# Side-chain replacements in a nanobody against Ribonuclease 3

The target is Ribonuclease 3 from Acidobacteriota, a member of a family that cleaves double-stranded RNA. The site is a mostly helical surface mixing leucines and alanines with charged side chains.

Target sequence, possibly one domain of the protein: MSGRQGALGRLEAGLGHRFARPELLEQALRHRSAAHEQKIPSSERLEFLGDAALSHAVAALLFARWPDASEGDLTRARAALVREASLAGLAERLGLAAALELGSGLREGAAPPAVLADALEAVLGALLLDGGWRSLRAAVNRLVSPLLATLDPAQLALEEPKSTLQELAQKQGLPLPVYREVETRGPAHRRVYVYEVEFGGRVLARGEGPSKKAAQQEAARHGLETLEA

Starting nanobody: QVQLQESGGGLVQAGGSLRLSCAASGSISRILGLGWYRQAPGKEREFVAAINRNGRTEYRDSVKGRFTISRDNAKNTVYLQMNSLKPEDTAVYYCAAVVYKISYLTQYWGQGTQVTVSS

In silico complex, binder last:
């Protein structure tokens, strides 16, 4: 069996879907650079469809899996799961790069993450057309559920603490959090910055770090921990 | 960057047991969870088991009751105890770490360790 034909078989196995209309899969794997050279349809319209389908399927999965999670937690998790770098990782797990049809300028080396992410969306768009919503949701569930095994909504919120704290203030009708530098210490090559964060007009927490941005993030993280206690 | 080193693979007869280990090093404070995947010749890499920072575990249905994932936080090591092994468990087993990087998720992978189950 040829290398590409083997890659197609593994792709279908990883998706849990065998295409009844193989031309849909072929179109999904044809990057616009190759389609332009050959003057045939590219993956782009399937990417458009797949983007919406993926977002829906991930939202449905999160909603069912985390019934007690807040809308903010669900939104953060969905964004993290469908971002370009995340999708590129899922595409690599499926071996999708070996199945891609790229133009001559892109055939060298590893496919860029953006190309891999787009191709995965196109493949899911093609899967929707070939197998319907049930098949699409099953495929997305297969791809994404292992990542969800490692996620905790509360822990994920702590990994985006400034935006999470801002969200909380907005929900409560409070002013946006304010960050203030209260100390800088140590030698230049190991400088430590200390920040306070105000929430609802009161000092909520402090944090420190090797940069102003890191210190603000840590202050926000401590603040969220304080509010959740 | 996160580095993962697997060990403990080998050849075993059906019905036997093996324990895989995966030591994590590098930027480990950002690891949200650790897990195992496996890949048999000609097949897609498939999920086996995972454990998150809170100790919650999840398993592929075909290995539930036979495999147990655990971790030693002091050693930054995750283990996969594999009991009642079957020939269909034959695969290269890969350790994976899920890391949160500023609004997206990424996975780091070990080199893999071969598990072969003879009938």
């Amino acid at each position: 069996m040829s290398g590409r034909q083997g890659a197609l078989g593994r792709l279908e196995a990883g998706l849990g879907h065998r295409f009844a209309r193989p031309e849909l899969l072929e179109q999904a794997l044809r990057h616009r650079s190759a389609a332009h050279e050959q003057k045939i349809p590219s993956s782009e319209r399937l990417e458009f469809l797949g983007d919406a389908a993926l977002s829906h399927a991930v939202a449905a999965l999160l909603f069912a899996r985390w019934p007690d999670a807040s809308e903010g937690d669900l939104t953060r998790a969905r964004a993290a799961l469908v971002r370009e770098a995340s999708l590129a990782g899922l595409a690599e797990r499926l071996g999708l790069a070996a199945a891609l049809e790229l133009g001559s300028g892109l055939r060298e080396g590893a496919a860029p993450p953006a190309v891999l992410a787009d191709a995965l969306e196109a493949v899911l768009g093609a899967l929707l057309l070939d197998g319907g919503w049930r098949s699409l949701r099953a495929a997305v569930n297969r791809l994404v559920s292992p990542l969800l095994a490692t996620l905790d909504p509360a822990q994920l919120a702590l990994e985006e603490p400034k935006s999470t704290l801002q969200e909380l203030a907005q929900k409560q009708g409070l002013p946006l959090p304010v960050y203030r530098e209260v100390e800088t210490r140590g030698p230049a090559h190991r400088r430590v910055y200390v920040y306070e964060v105000e929430f609802g007009g009161r000092v909520l927490a402090r944090g420190e770090g090797p940069s102003k941005k890191a210190a603000q993030q840590e202050a926000a993280r401590h603040g969220l921990e304080t509010l959740e206690a | 960057q996160v580095q993962l080193q697997e060990s403990g693979g080998g050849l075993v007869q059906a019905g036997g047991s093996l324990r895989l280990s995966c030591a994590a090093s590098g930027s480990i404070s950002r690891i949200l969870g650790l897990g195992w995947y496996r890949q048999a010749p000609g097949k897609e890499r498939e999920f086996v088991a995972a454990i998150n920072r809170n100790g919650r575990t999840e398993y592929r249905d075909s290995v539930k009751g036979r495999f147990t994932i655990s971790r030693d936080n002091a050693k930054n090591t995750v283990y996969l105890q594999m009991n009642s092994l079957k020939p269909e468990d034959t695969a290269v087993y890969y350790c994976a770490a899920v890391v949160y990087k500023i609004s997206y998720l990424t996975q780091y992978w070990g080199q893999g360790t071969q598990v072969t189950v003879s009938s």

All structures and binding outcomes here are computed, not measured. Numbering runs sequentially along each chain, not by an antibody scheme. Each step modifies the parent, the best design so far.

## Step 1: I to G at position 102

In the binder's CDR3, I102 only grazes target E160. The predicted verdict on binding is an improvement, and this variant becomes the parent.

G102 makes no steady contact, while binder V98 gains packing on target L147 and binder S103 loses a backbone hydrogen bond to target E160. Glycine may let the loop settle more comfortably.

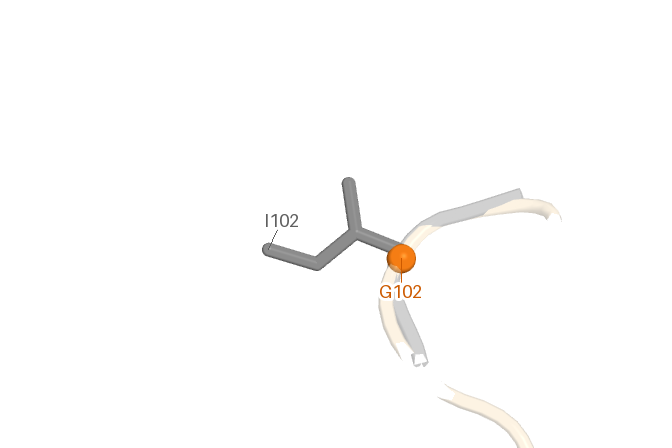
I to G at position 102, with the old side chain gray and the new orange; target residues, blue in close-ups, are too distant to appear here. Dashes in these pictures mark polar contacts in a single prediction; only those that persist from model to model count as bonds in the text.

## Step 2: Y to D at position 100

Y100 in CDR3 lies against target L156, E159 and E160, and hydrogen-bonds to E160. The binder with aspartate is predicted to underperform the parent badly.

No reliable pose emerges. Probably the replacement both removes the ring's packing and brings a negative charge near two glutamates.

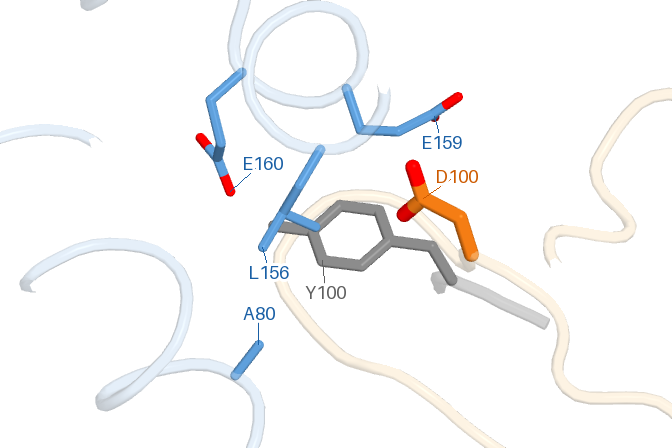
Y to D at position 100, laid onto the parent's pose beside target A80, L156, E159 and E160.

## Step 3: S to G at position 103, Q to I at position 107

In CDR3, S103 touches target R83 and bonds to it through the backbone, while Q107 rests on target L147. Against the target, this variant is predicted to perform better than the parent, and both replacements carry forward.

The G103 backbone bonds to target E160, and I107 covers target P146 and L147, although binder Y37 loses target R93. Either loop flexibility or the added hydrophobic contact could account for the gain.

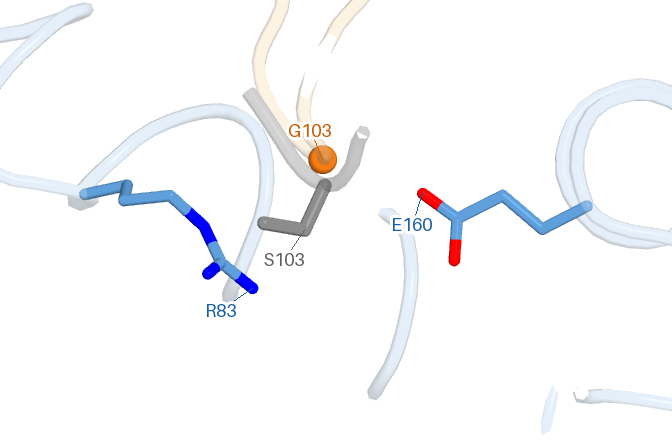
S to G at position 103, with target R83 and E160.

## Step 4: L to F at position 105, I to W at position 107

L105 in CDR3 nestles among target A80, L81 and L147, and I107 meets target P146 and L147. Computed binding worsens, so the parent stays.

F105 additionally reaches target L151 and L156, and W107 lies on target G89, L90 and L147. Binder N52 and E58 lose hydrogen bonds to the target's T150 backbone, suggesting that the larger rings shift the fit.

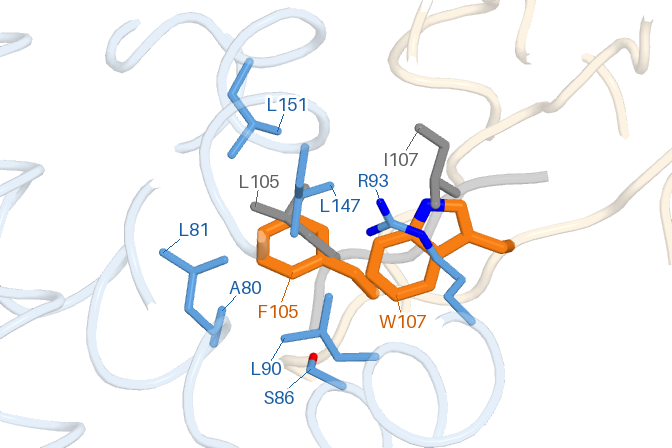
L to F at position 105 and I to W at position 107, with target A80, L81, S86, L90, R93, L147 and L151.

## Step 5: G to W at position 102, I to L at position 107

Binder G102 brushes target R83 and E160, while I107 sits on target P146 and L147. The binder with these replacements falls far short of the parent in the prediction.

W102 reaches outside the site to target L224 and E228, L107 makes only glancing contacts, and binder Y100 loses its packing on target E160. The tryptophan may pull the loop out of place.

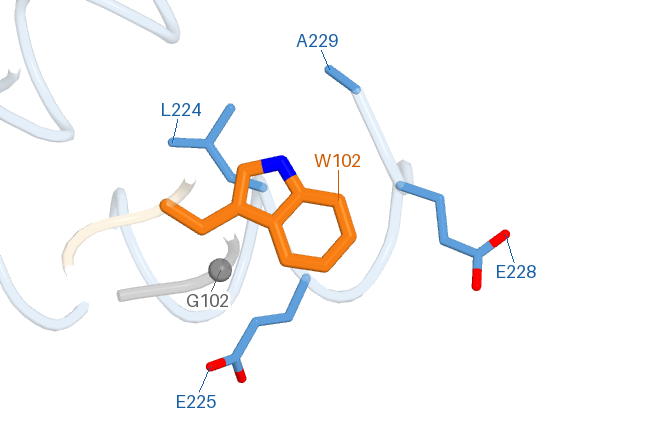
G to W at position 102, with target L224, E225, E228 and A229.

## Step 6: V to F at position 98, G to Y at position 103

V98 in CDR3 contacts target L147, and the G103 backbone bonds to target E160. This variant is expected to perform far worse than the parent.

There is no trustworthy pose to inspect. Crowding is plausible, but either ring could be responsible.

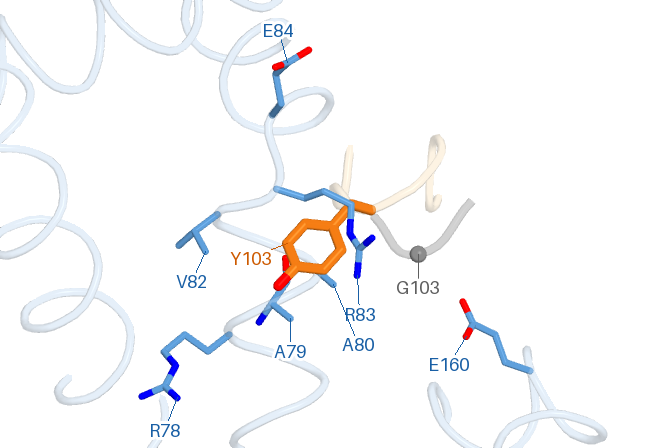
G to Y at position 103, laid onto the parent's pose near target R78, A79, A80, V82, R83, E84 and E160.

## Step 7: L to V at position 34, Y to S at position 104, I to Q at position 107

L34 in CDR1 has no steady contact. In CDR3, Y104 lies over target R83, A85 and S86, and I107 over target P146 and L147. Predicted binding improves greatly, and all three replacements enter the parent.

V34 skims target T150, S104 keeps target R83 and A85, and Q107 keeps target L147. Binder Y37 regains its hydrogen bond to target R93, lost when I107 arrived. Restoring glutamine may permit that bond, though no replacement can take sole credit.

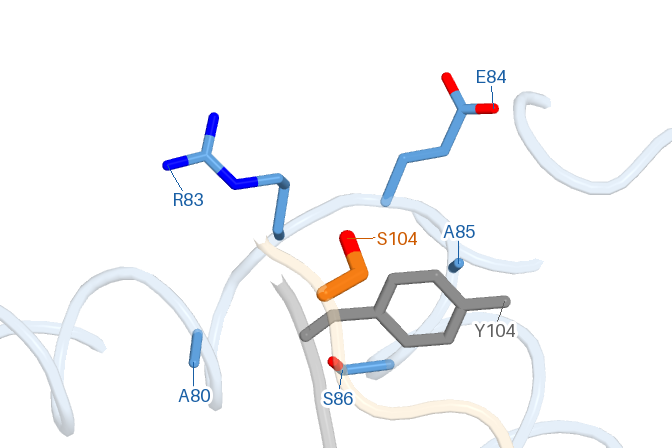
Y to S at position 104, with target A80, R83, E84, A85 and S86.

## Step 8: G to P at position 33, G to Y at position 103, L to I at position 105

G33 in CDR1 grazes target T150, and the G103 backbone bonds to target R83. L105 fits among target A80, L81, L147 and L151, with a backbone bond to target S86. The modelled binder underperforms the parent by a wide margin.

P33 meets target T150 and Y103 adds target E160, but I105 loses the S86 bond, and binder N52 and R53 each lose a hydrogen bond. The stiffer or bulkier residues may distort the loops.

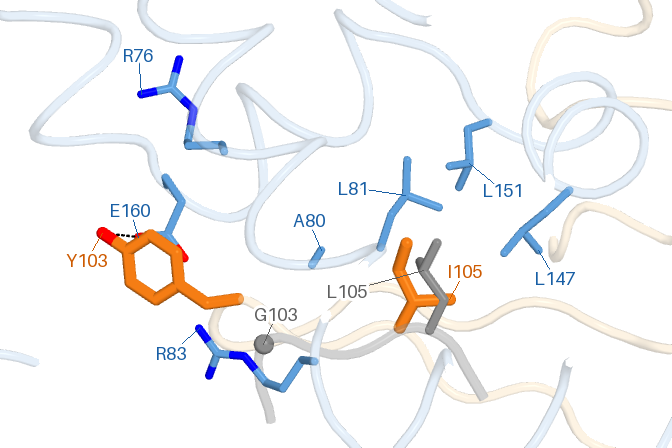
L to I at position 105 and G to Y at position 103, with target R76, A80, L81, R83, L147, L151 and E160.

## Step 9: L to T at position 32, E to Y at position 58, L to V at position 105

L32 in CDR1 touches target L151, E58 in CDR2 forms a salt bridge with target R65, and L105 occupies its hydrophobic patch. Against the target, this variant is predicted to perform much worse than the parent.

T32 bonds to the target's T150 backbone, but Y58 cannot form the salt bridge, and the shorter V105 misses target L81. Binder R53 also loses its salt bridge to target E159. These losses probably outweigh the gains.

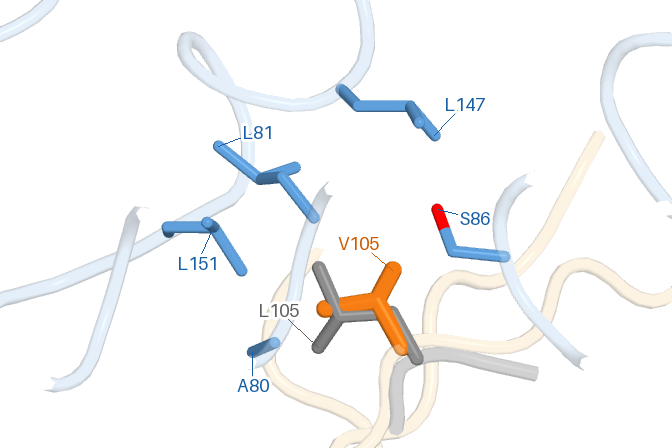
L to V at position 105, with target A80, L81, S86, L147 and L151.

## Step 10: N to S at position 54, S to A at position 104, Q to E at position 107

N54 in CDR2 hydrogen-bonds to target D152, S104 touches target R83 and A85, and Q107 touches target L147. Predicted binding holds about steady, and the parent is retained.

S54 keeps the D152 bond, A104 keeps only R83, and E107 adds a salt bridge to target R93. Either each replacement is tolerated, or their effects cancel.

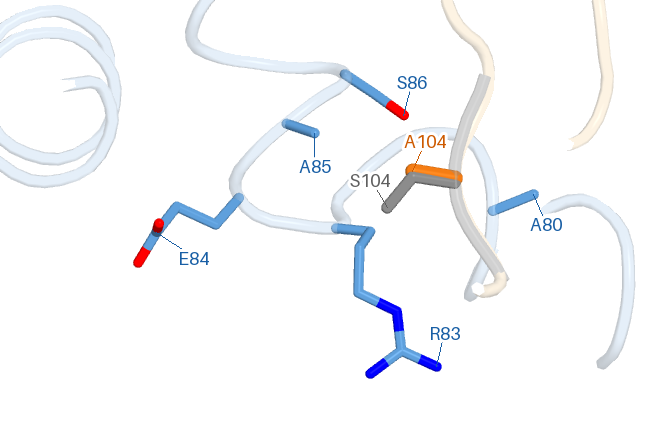
S to A at position 104, with target A80, R83, E84, A85 and S86.

## Step 11: A to L at position 50, N to D at position 52, S to G at position 104

In CDR2, A50 touches target A149, while N52 rests on target T150 and bonds to the target's L151 backbone. S104 contacts target R83 and A85. The resulting binder is computed to underperform the parent.

L50 adds T150, but D52 and G104 barely reach the target. Aspartate lacks asparagine's hydrogen-bond donor, which may explain the missing backbone bond.

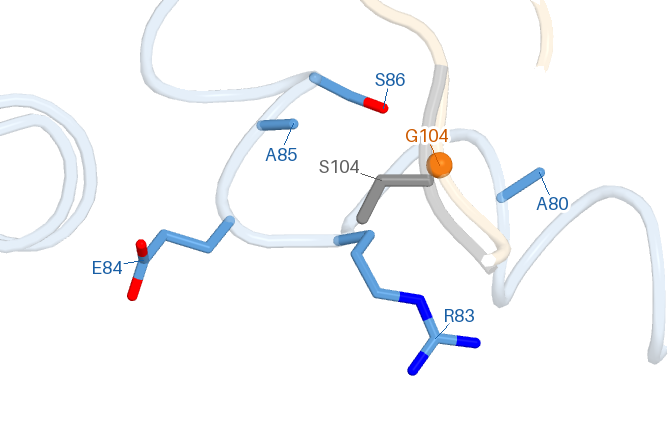
S to G at position 104, with target A80, R83, E84, A85 and S86.

## Step 12: V to T at position 98

Binder V98 lies against target L147 and T150. The threonine variant is predicted to perform on par with the parent, which stays.

T98 keeps L147 and hydrogen-bonds to T150. Being nearly valine's shape, it apparently trades packing for a polar contact at little cost.

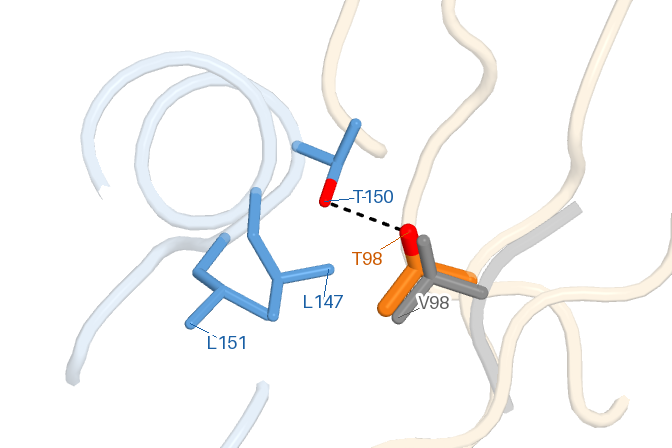
V to T at position 98, with target L147, T150 and L151.

## Step 13: N to F at position 52, Y to V at position 100

Binder N52 bonds to the target's L151 backbone, and Y100 spans target A80, L156, E159 and E160. The computed verdict is much weaker binding.

F52 lies along target T150, L151 and D152 without that bond, and V100 retains only E159. Losing the tyrosine probably matters, as in step 2, though F52 may contribute.

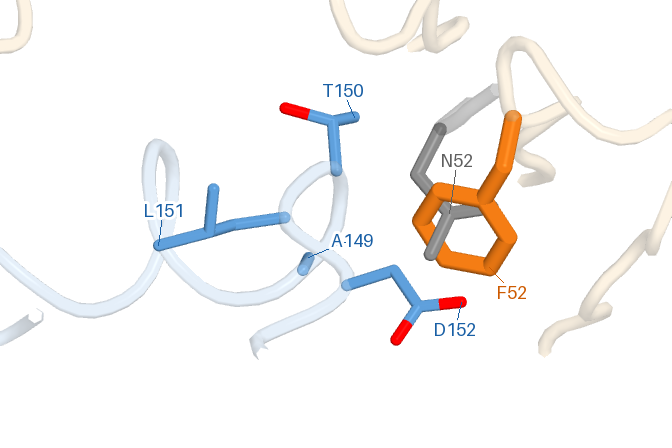
N to F at position 52, with target A149, T150, L151 and D152.

## Step 14: R to I at position 56, E to D at position 58, G to W at position 103

R56 in CDR2 brushes target W66 and L151, E58 pairs with target R65, and the G103 backbone bonds to target R83. The binder with these replacements is predicted to trail far behind the parent.

Neither I56 nor D58 holds a steady contact, while W103 spreads over target R83, E160 and S163. Aspartate may be too short for the salt bridge, and tryptophan may displace CDR3.

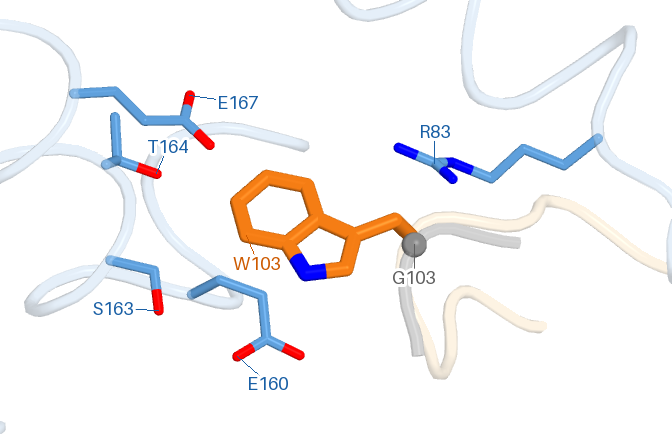
G to W at position 103, with target R83, E160, S163, T164 and E167.

## What this target wants from a binder

The best design is the step 7 variant, predicted to bind far better than the start. It differs by V34, G102, G103 and S104, with position 107 back at glutamine.

Final nanobody: QVQLQESGGGLVQAGGSLRLSCAASGSISRILGVGWYRQAPGKEREFVAAINRNGRTEYRDSVKGRFTISRDNAKNTVYLQMNSLKPEDTAVYYCAAVVYKGGSLTQYWGQGTQVTVSS

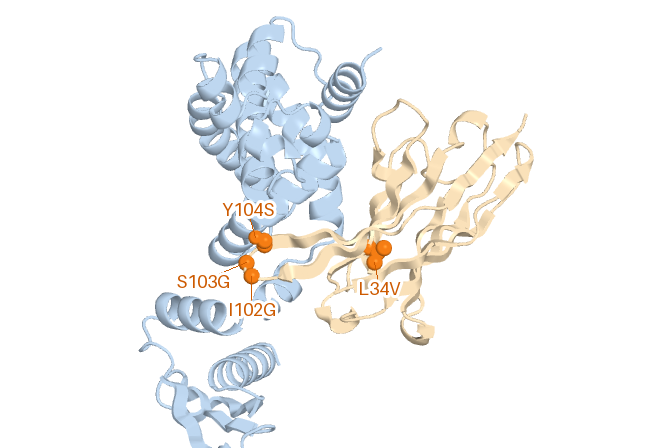
The final complex, with the target pale blue, the binder pale orange and side chains that differ from the start as orange spheres.

The predictions favor an interface built around CDR3. Binder Y100 supplies a ring and a hydrogen bond at target E160, and binder L105 suits the patch of target A80, L81, L147 and L151. Around them, small binder residues are favored: glycine at 102 and 103, serine or alanine at 104, and valine or threonine at 98.

The favored polar contacts join binder N52 to the target's L151 backbone, binder E58 to target R65, binder R53 to target E159, and framework Y37 to target R93. Glutamine or glutamate appears acceptable at binder position 107.

The predictions disfavor losing Y100, placing aromatic rings at 98, 102 or 103, and replacing N52, E58 or L105. Only the first of these was tested alone, so the others are inferences from combined replacements.